Scientist: The target is a TY-Chap central domain-containing protein from Cyanophyceae, possibly just one domain of it.

Target sequence: MNFQTEAQKACYQKVADWLPELCDRISYPVAHNPIFSLQVGSATVLVEIRPLYETESIIYIWAYVATEVEVSDDLMLYLLNQNDVFRFGGFSMPEDGDVRFHVTLLGASCQQNEFQLALTEVLESADRYDDLIVKRWGGRRAADSLFDI

Starting minibinder: VREDRKYSVVVDDEEVVMTARELREFLRKNRDKYDVSIFVFRKKYSDGYYNPRVGPFPVEDDAAIEKLLRILDKYADQGYEVTVVLPPKRPR

The predicted pose of the binder on its target:
Amino acid sequence: MNFQTEAQKACYQKVADWLPELCDRISYPVAHNPIFSLQVGSATVLVEIRPLYETESIIYIWAYVATEVEVSDDLMLYLLNQNDVFRFGGFSMPEDGDVRFHVTLLGASCQQNEFQLALTEVLESADRYDDLIVKRWGGRRAADSLFDI
Amino acid sequence: VREDRKYSVVVDDEEVVMTARELREFLRKNRDKYDVSIFVFRKKYSDGYYNPRVGPFPVEDDAAIEKLLRILDKYADQGYEVTVVLPPKRPR
Repeated sequence: MNFQTEAQKACYQKVADWLPELCDRISYPVAHNPIFSLQVGSATVLVEIRPLYETESIIYIWAYVATEVEVSDDLMLYLLNQNDVFRFGGFSMPEDGDVRFHVTLLGASCQQNEFQLALTEVLESADRYDDLIVKRWGGRRAADSLFDI
Repeated sequence: VREDRKYSVVVDDEEVVMTARELREFLRKNRDKYDVSIFVFRKKYSDGYYNPRVGPFPVEDDAAIEKLLRILDKYADQGYEVTVVLPPKRPR
């Protein structure tokens, strides 16, 4: 495990201590990055611990919602409109056709209950919207498969 | 498929390196014990964070193993860093 800062390392260990109480599914470390891979039901959620300057860290919680979605003005407007409704986090498109939901937290100040709420929001929002988006704009739900030849 | 191309594989909580050939043989012997997920890392490393595409890839027969290897080869040809994660199958 490679950490860029001591704050990142400390946050990673804090989150690692929380995860057994917050999920009863498989937790997989990605050995070269400070990322947790969580399985909750049929969903995969990633928790990434990022450095923020020298003295802080970010907890980045995210899940793919759908891939290979047809990108259009209607889709982009829909995602922006829905982002106005969320209490935490929102949709993003890291690459054309990829829709994900994410929440970002400050590492040092984050408490376990705050982390649990953010994790729940990512899981529930990804599950709530995957069918809706795929029905209207095509592609595949992340819960089914993200990969095709 | 480049048979000698090497991939990072996470199995039994350990990261190991396997060639495509070795991964094929491992999965032929062990696919009933493991689920398969693919991590494709985007190269956004200038600021030190990663944004992988991650998802399950069910491997239920030899044809699915060959499809997996073609997908890995495709992403590697495009310059992506690819990791295969093999979590143990969970009983329901």

Colleague: The structures here are models, and every effect on binding is a prediction drawn from them rather than a measurement.

Scientist: The binder's Phe41, in its third strand, rests against target Asn33. Is p.Phe41Lys predicted to bind better?

Colleague: No, worse. The model cannot place this variant reliably, so its contacts are unknown. A flexible, charged chain may be a poor substitute for a flat ring here.

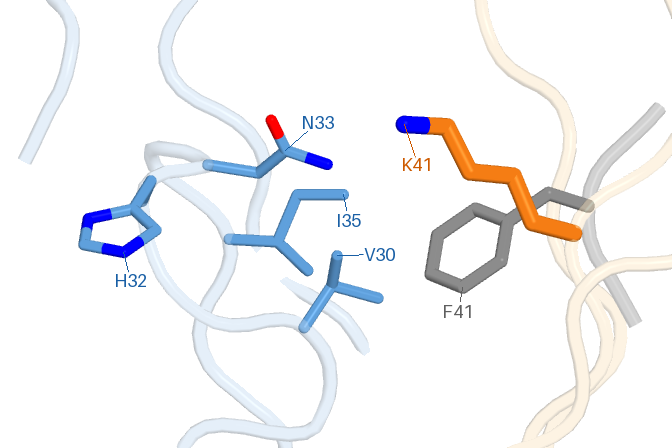
The p.Phe41Lys edit near target Val30, His32, Asn33 and Ile35, with the old side chain gray, the new one orange and target residues blue. In every panel, a dashed line is a polar contact in that particular model; the discussion ignores those that don't recur across predictions.

Scientist: Binder loop residue Arg90 hydrogen-bonds to the backbone of target Asp24 and leans on the like-charged Arg25. Your call on p.Arg90Lys: keep, cut or indifferent?

Colleague: Indifferent; predicted binding is flat, so the template, our best design so far, stays. Lysine retains the hydrogen bond and leaves Arg25, suggesting either basic residue serves.

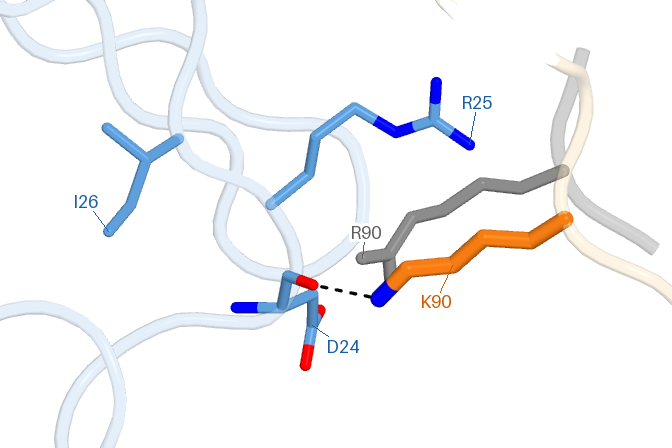
The p.Arg90Lys edit beside target Asp24, Arg25 and Ile26.

Scientist: Tyr75, on the binder's second helix, touches target Phe147. True or false: p.Tyr75Gln would favor binding.

Colleague: False; predicted binding is about the same, and Tyr75 stays. Glutamine finds no lasting partner, but contacts appear elsewhere with target Tyr28, Pro29 and Thr67, perhaps offsetting the loss.

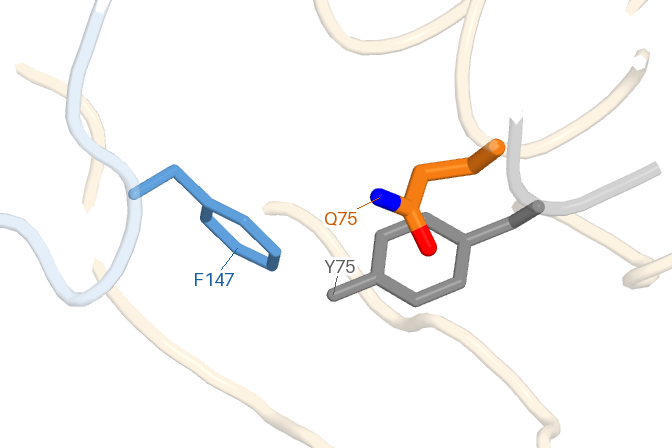
The p.Tyr75Gln edit beside target Phe147.

Scientist: Pro52, in the binder's fourth strand, sits against target Leu46 and Trp62. Is p.Pro52Phe predicted to be the better binder?

Colleague: No, predicted worse, and its placement is uncertain. The ring may be too large for the spot, or proline's backbone constraint may matter.

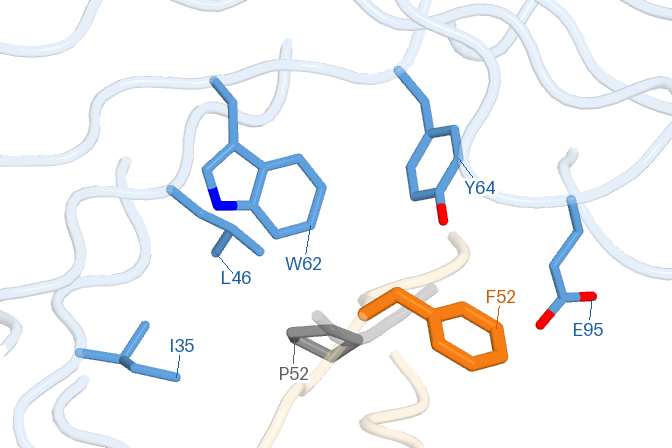
The p.Pro52Phe variant laid onto the earlier design's pose, near target Ile35, Leu46, Trp62, Tyr64 and Glu95.

Scientist: Back to binder Phe41, against target Asn33. Keep, cut or indifferent on p.Phe41Trp?

Colleague: Keep; predicted binding improves, making this the template. Tryptophan meets target Val30 and the binder shifts, with its Tyr49 now hydrogen-bonding to Asn33 and its Asp13 touching target Tyr28. Given the lysine result, this position seems to prefer a broad aromatic face, though the shift may contribute.

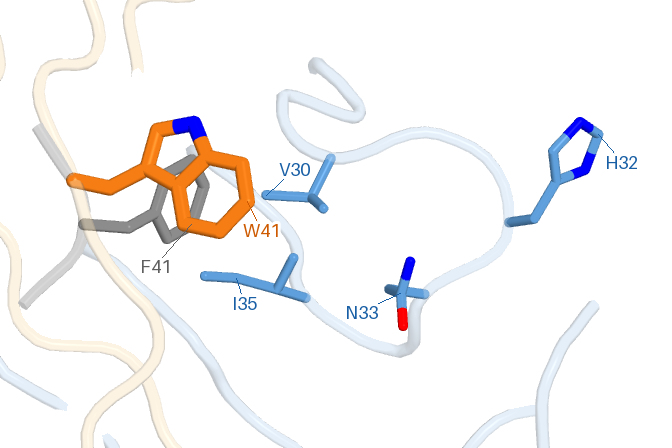
The p.Phe41Trp edit near target Val30, His32, Asn33 and Ile35.

Scientist: Binder loop residue Pro87 only grazes target Arg25 and Ser27. True or false: p.Pro87Arg would favor binding.

Colleague: False; it is predicted to weaken binding. The arginine lies against Arg25, and repulsion between the two positive charges probably outweighs a new backbone hydrogen bond from binder Pro88 to that residue.

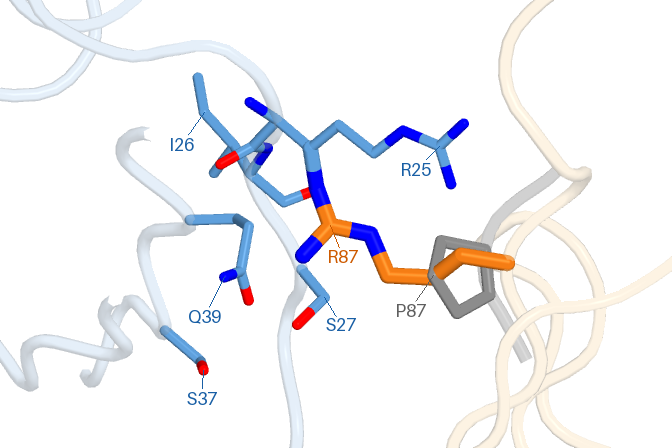
The p.Pro87Arg edit near target Arg25, Ser27 and Gln39.

Scientist: Phe39, in the binder's third strand, contacts target Pro29, Val30, Ile35 and Leu46. Is p.Phe39Trp predicted to bind better?

Colleague: Yes, and it becomes the template. Tryptophan keeps Pro29, Ile35 and Leu46 and adds target Tyr28 and Ser37. The binder shifts again: its Val10 takes over Val30, and its Asp13 hydrogen-bonds to Tyr28. The larger ring probably covers this mostly nonpolar patch more fully.

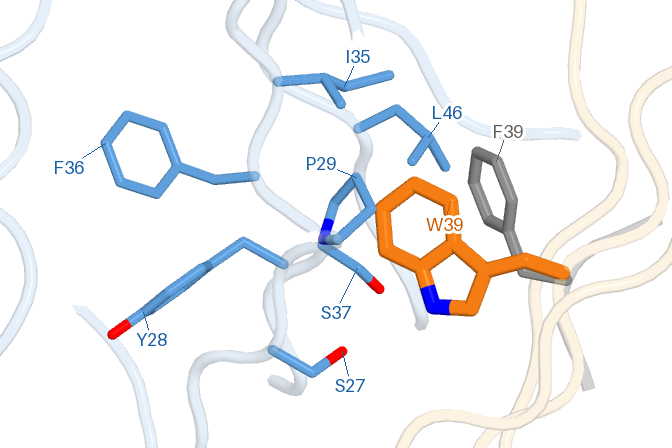
The p.Phe39Trp edit among target Tyr28, Pro29, Ile35, Ser37 and Leu46.

Scientist: On the same strand, binder Lys43 hydrogen-bonds to the backbone of target Pro94, while its own backbone bonds to target Glu95. Keep, cut or indifferent on p.Lys43Arg?

Colleague: Cut; predicted binding worsens. Arginine hardly reaches either residue, and hydrogen bonds to target Tyr28 and Gln8 disappear too. The charge is unchanged, so the shape of the side chain probably matters.

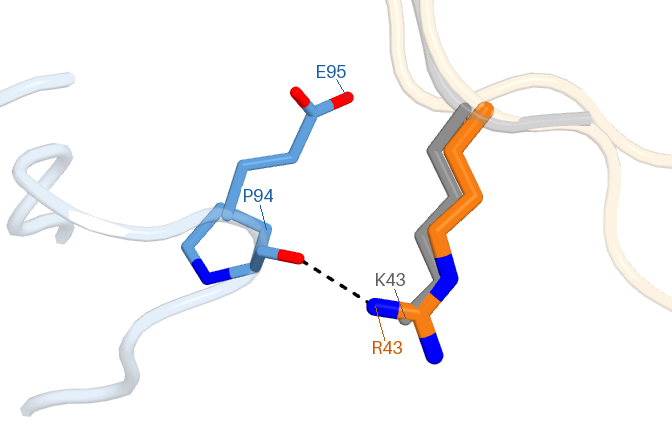
The p.Lys43Arg edit beside target Pro94 and Glu95.

Scientist: Binder Pro52 now touches target Ile35 and Trp62, with a backbone hydrogen bond to Tyr64. True or false: p.Pro52Tyr would favor binding.

Colleague: False; predicted binding is far worse. Tyrosine keeps those contacts and adds a backbone bond to target Arg100, but the binder moves, and its Asp13 and Trp39 lose target Tyr28. Accommodating the ring seems to disturb the wider interface.

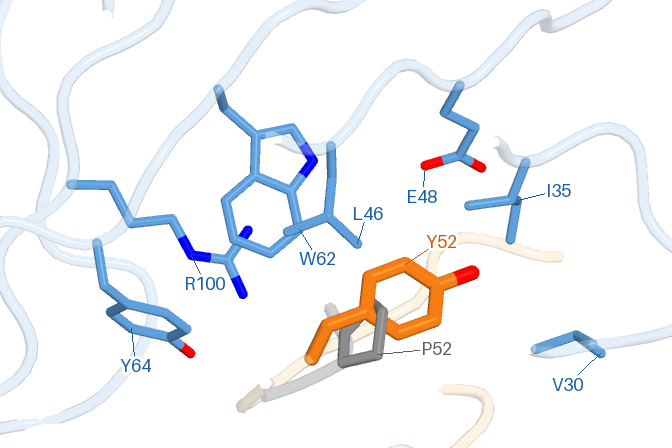
The p.Pro52Tyr edit near target Ile35, Trp62, Tyr64 and Arg100.

Scientist: Arg42, in the binder's third strand, forms salt bridges with target Glu95 and Asp98. Is p.Arg42Ser predicted to be an improvement?

Colleague: No, predicted worse. Serine holds no stable contact, and binder Lys43 loses its backbone bond to Glu95. This acidic patch likely needs a long, positive partner.

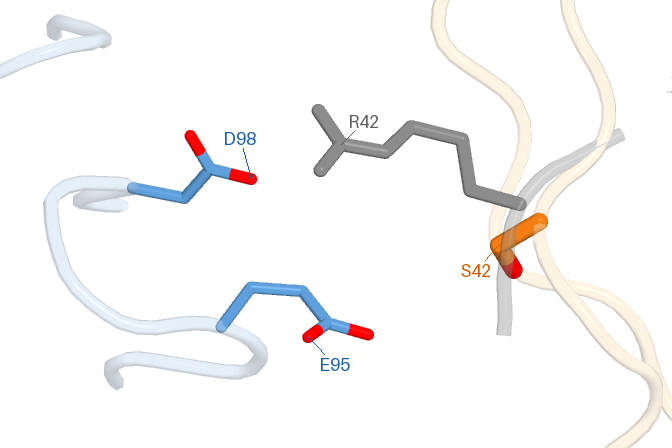
The p.Arg42Ser edit beside target Glu95 and Asp98.

Scientist: Tyr49, in the binder's fourth strand, hydrogen-bonds to target Gln4 and Gln8 and lies against Asn33, Glu48, Arg50 and Pro51. Your call on p.Tyr49Gly?

Colleague: Cut; computed binding worsens. Glycine just brushes Glu48 and Arg50. New hydrogen bonds to target Ala31 and Glu48 from other binder residues apparently cannot replace the ring's packing and the hydroxyl's bonding.

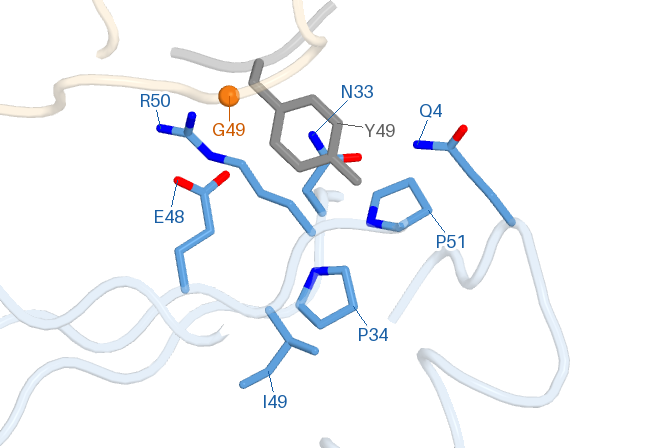
The p.Tyr49Gly edit near target Gln4, Asn33, Glu48, Arg50 and Pro51.

Scientist: Now p.Pro52Phe on the two-tryptophan template, where the proline contacts target Ile35, Trp62 and Tyr64. True or false: it would favor binding.

Colleague: False; it is predicted to be far worse. Again no trustworthy arrangement emerges, so there are no contacts to interpret. The tryptophans do not seem to make this position more tolerant.

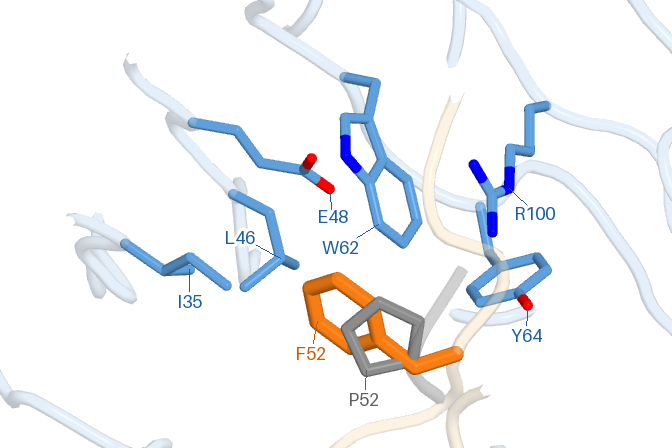
The p.Pro52Phe edit near target Ile35, Leu46, Trp62 and Tyr64.

Scientist: Gly55, in the binder's fourth strand, is in faint contact with target Thr44, Leu146 and Phe147. Is p.Gly55Ala predicted to bind better?

Colleague: No, worse. The methyl group does meet Leu146 and Phe147, but binder Arg53 loses its hydrogen bond to the Leu146 backbone. Even this small addition may push the surfaces apart.

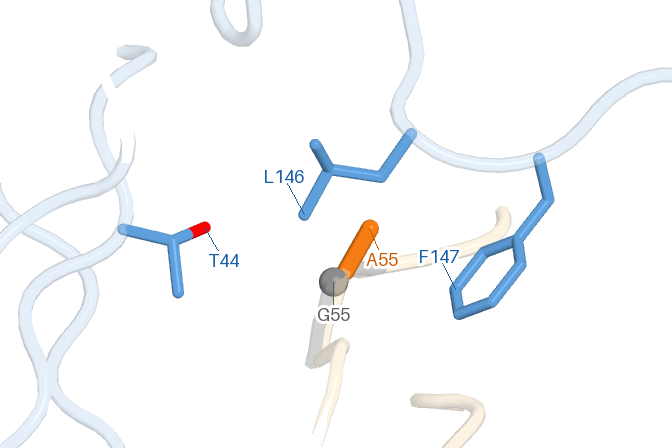
The p.Gly55Ala edit near target Thr44, Leu146 and Phe147.

Scientist: Val10, in the binder's first strand, rests on target Val30. Keep, cut or indifferent on p.Val10Trp?

Colleague: Cut; predicted binding falls sharply. The new ring lands on target Pro29, which binder Trp41 loses, while binder Trp39 loses target Leu46. Another tryptophan probably crowds the two already there.

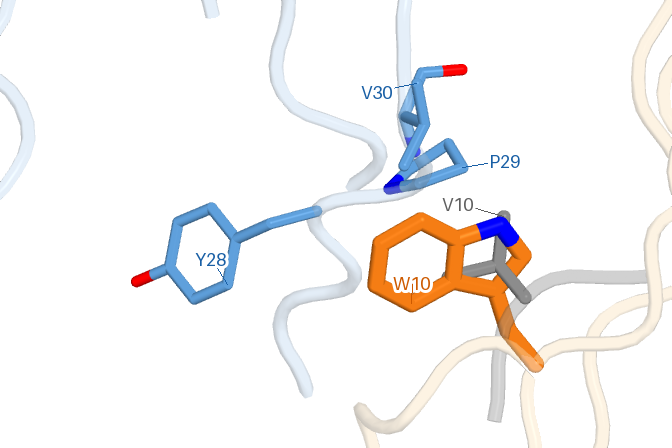
The p.Val10Trp edit near target Tyr28, Pro29 and Val30.

Scientist: Asn51, in the binder's fourth strand, hydrogen-bonds to target Tyr64 and Arg100 and touches Pro94. True or false: p.Asn51Asp would favor binding.

Colleague: True, by prediction, and this is the new template. Aspartate is similar in size but charged, and forms a salt bridge with Arg100. That apparently outweighs sitting near the negative target Glu95 and losing the salt bridge between Glu95 and binder Arg42.

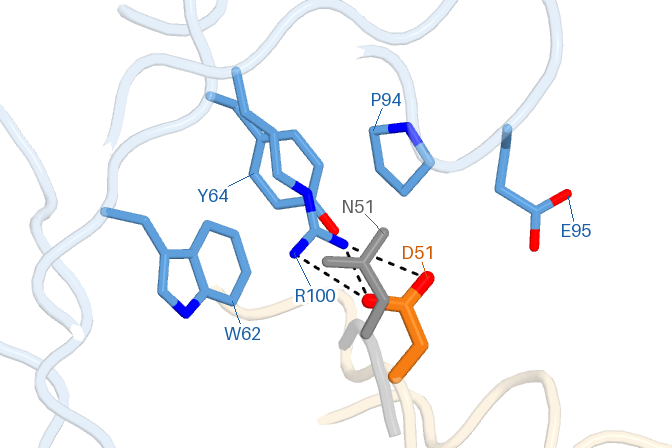
The p.Asn51Asp edit near target Tyr64, Pro94, Glu95 and Arg100.

Scientist: With binder Asp51 paired to target Arg100 and close to Glu95, is p.Asp51Val predicted to be the better binder?

Colleague: No, predicted far worse. Valine touches target Pro94, and binder Arg42 regains Glu95, but the bridge to Arg100 is gone. Across the three residues tried, the position seems to reward a polar partner for Arg100, preferably a negative one.

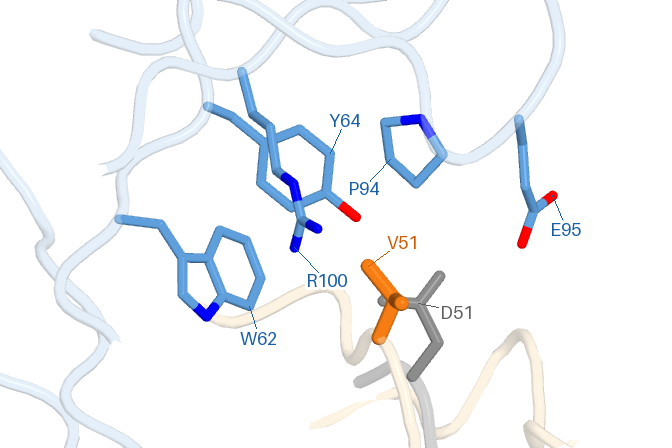
The p.Asp51Val edit near target Pro94, Glu95 and Arg100.

Scientist: In this template, binder Pro52 sits on target Trp62 and keeps its backbone bond to Tyr64. Your call on p.Pro52Leu?

Colleague: Cut; predicted binding is much worse. Leucine adds target Ile35, Leu46 and a backbone bond to Arg100, yet binder contacts with target Val30, Tyr28 and Arg25 are lost. Aromatic and aliphatic replacements both fare poorly, suggesting that proline's compactness or rigidity holds the wider fit together.

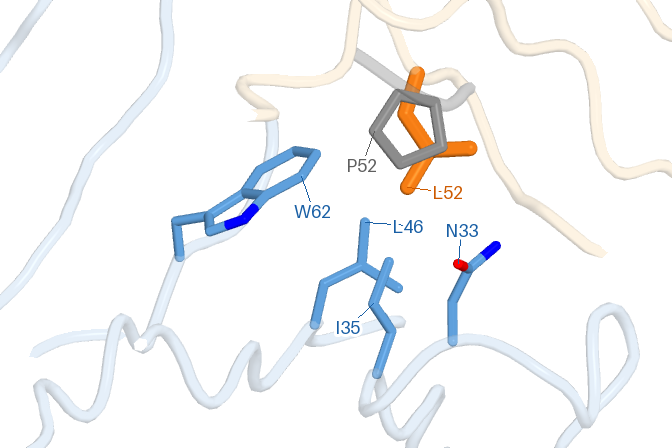
The p.Pro52Leu edit near target Asn33, Ile35, Leu46 and Trp62.

Scientist: Which design comes out best overall?

Colleague: The one carrying p.Phe39Trp/p.Phe41Trp/p.Asn51Asp. It is predicted to bind far better than the starting design, and its interface is modeled with confidence.

Final sequence: VREDRKYSVVVDDEEVVMTARELREFLRKNRDKYDVSIWVWRKKYSDGYYDPRVGPFPVEDDAAIEKLLRILDKYADQGYEVTVVLPPKRPR

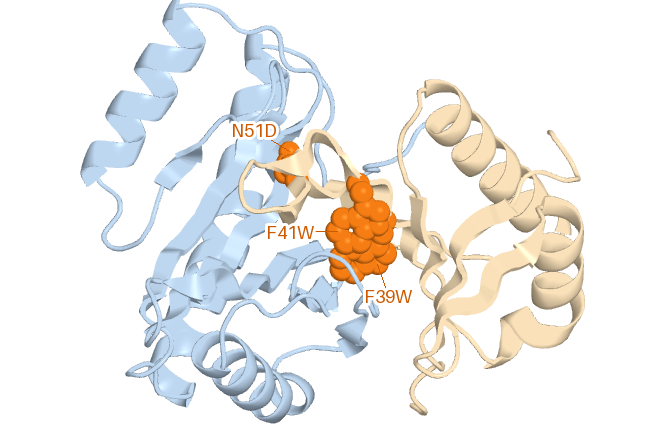
The whole final complex, with the target pale blue, the binder pale orange and the side chains that differ from the start as orange spheres.

Scientist: So what does this target want from a binder?

Colleague: The predictions favor an interface carried by the binder's third and fourth strands. Positions 39 and 41 want broad aromatics: Trp39 covers target Tyr28, Pro29, Ile35 and Ser37, and Trp41 covers Pro29, His32 and Asn33. Binder Tyr49 supplies both packing and hydrogen bonds, reaching target Asn2, Gln4 and Gln8.

They also favor matched charges, with binder Asp51 facing target Arg100 and binder Arg42 facing target Asp98, and lysine over arginine at binder position 43. The binder's second helix lies against target Phe147 and Ile149, though Tyr75, the only position tested there, tolerates glutamine. Binder position 90 accepts either arginine or lysine.

The models disfavor stripping the side chains from binder positions 42 and 49, making 51 nonpolar, or placing a positive charge at 41 or at 87, next to target Arg25. They also disfavor extra bulk at binder Val10, Pro52 and Gly55, where a larger residue can gain local contacts while costing others across the interface.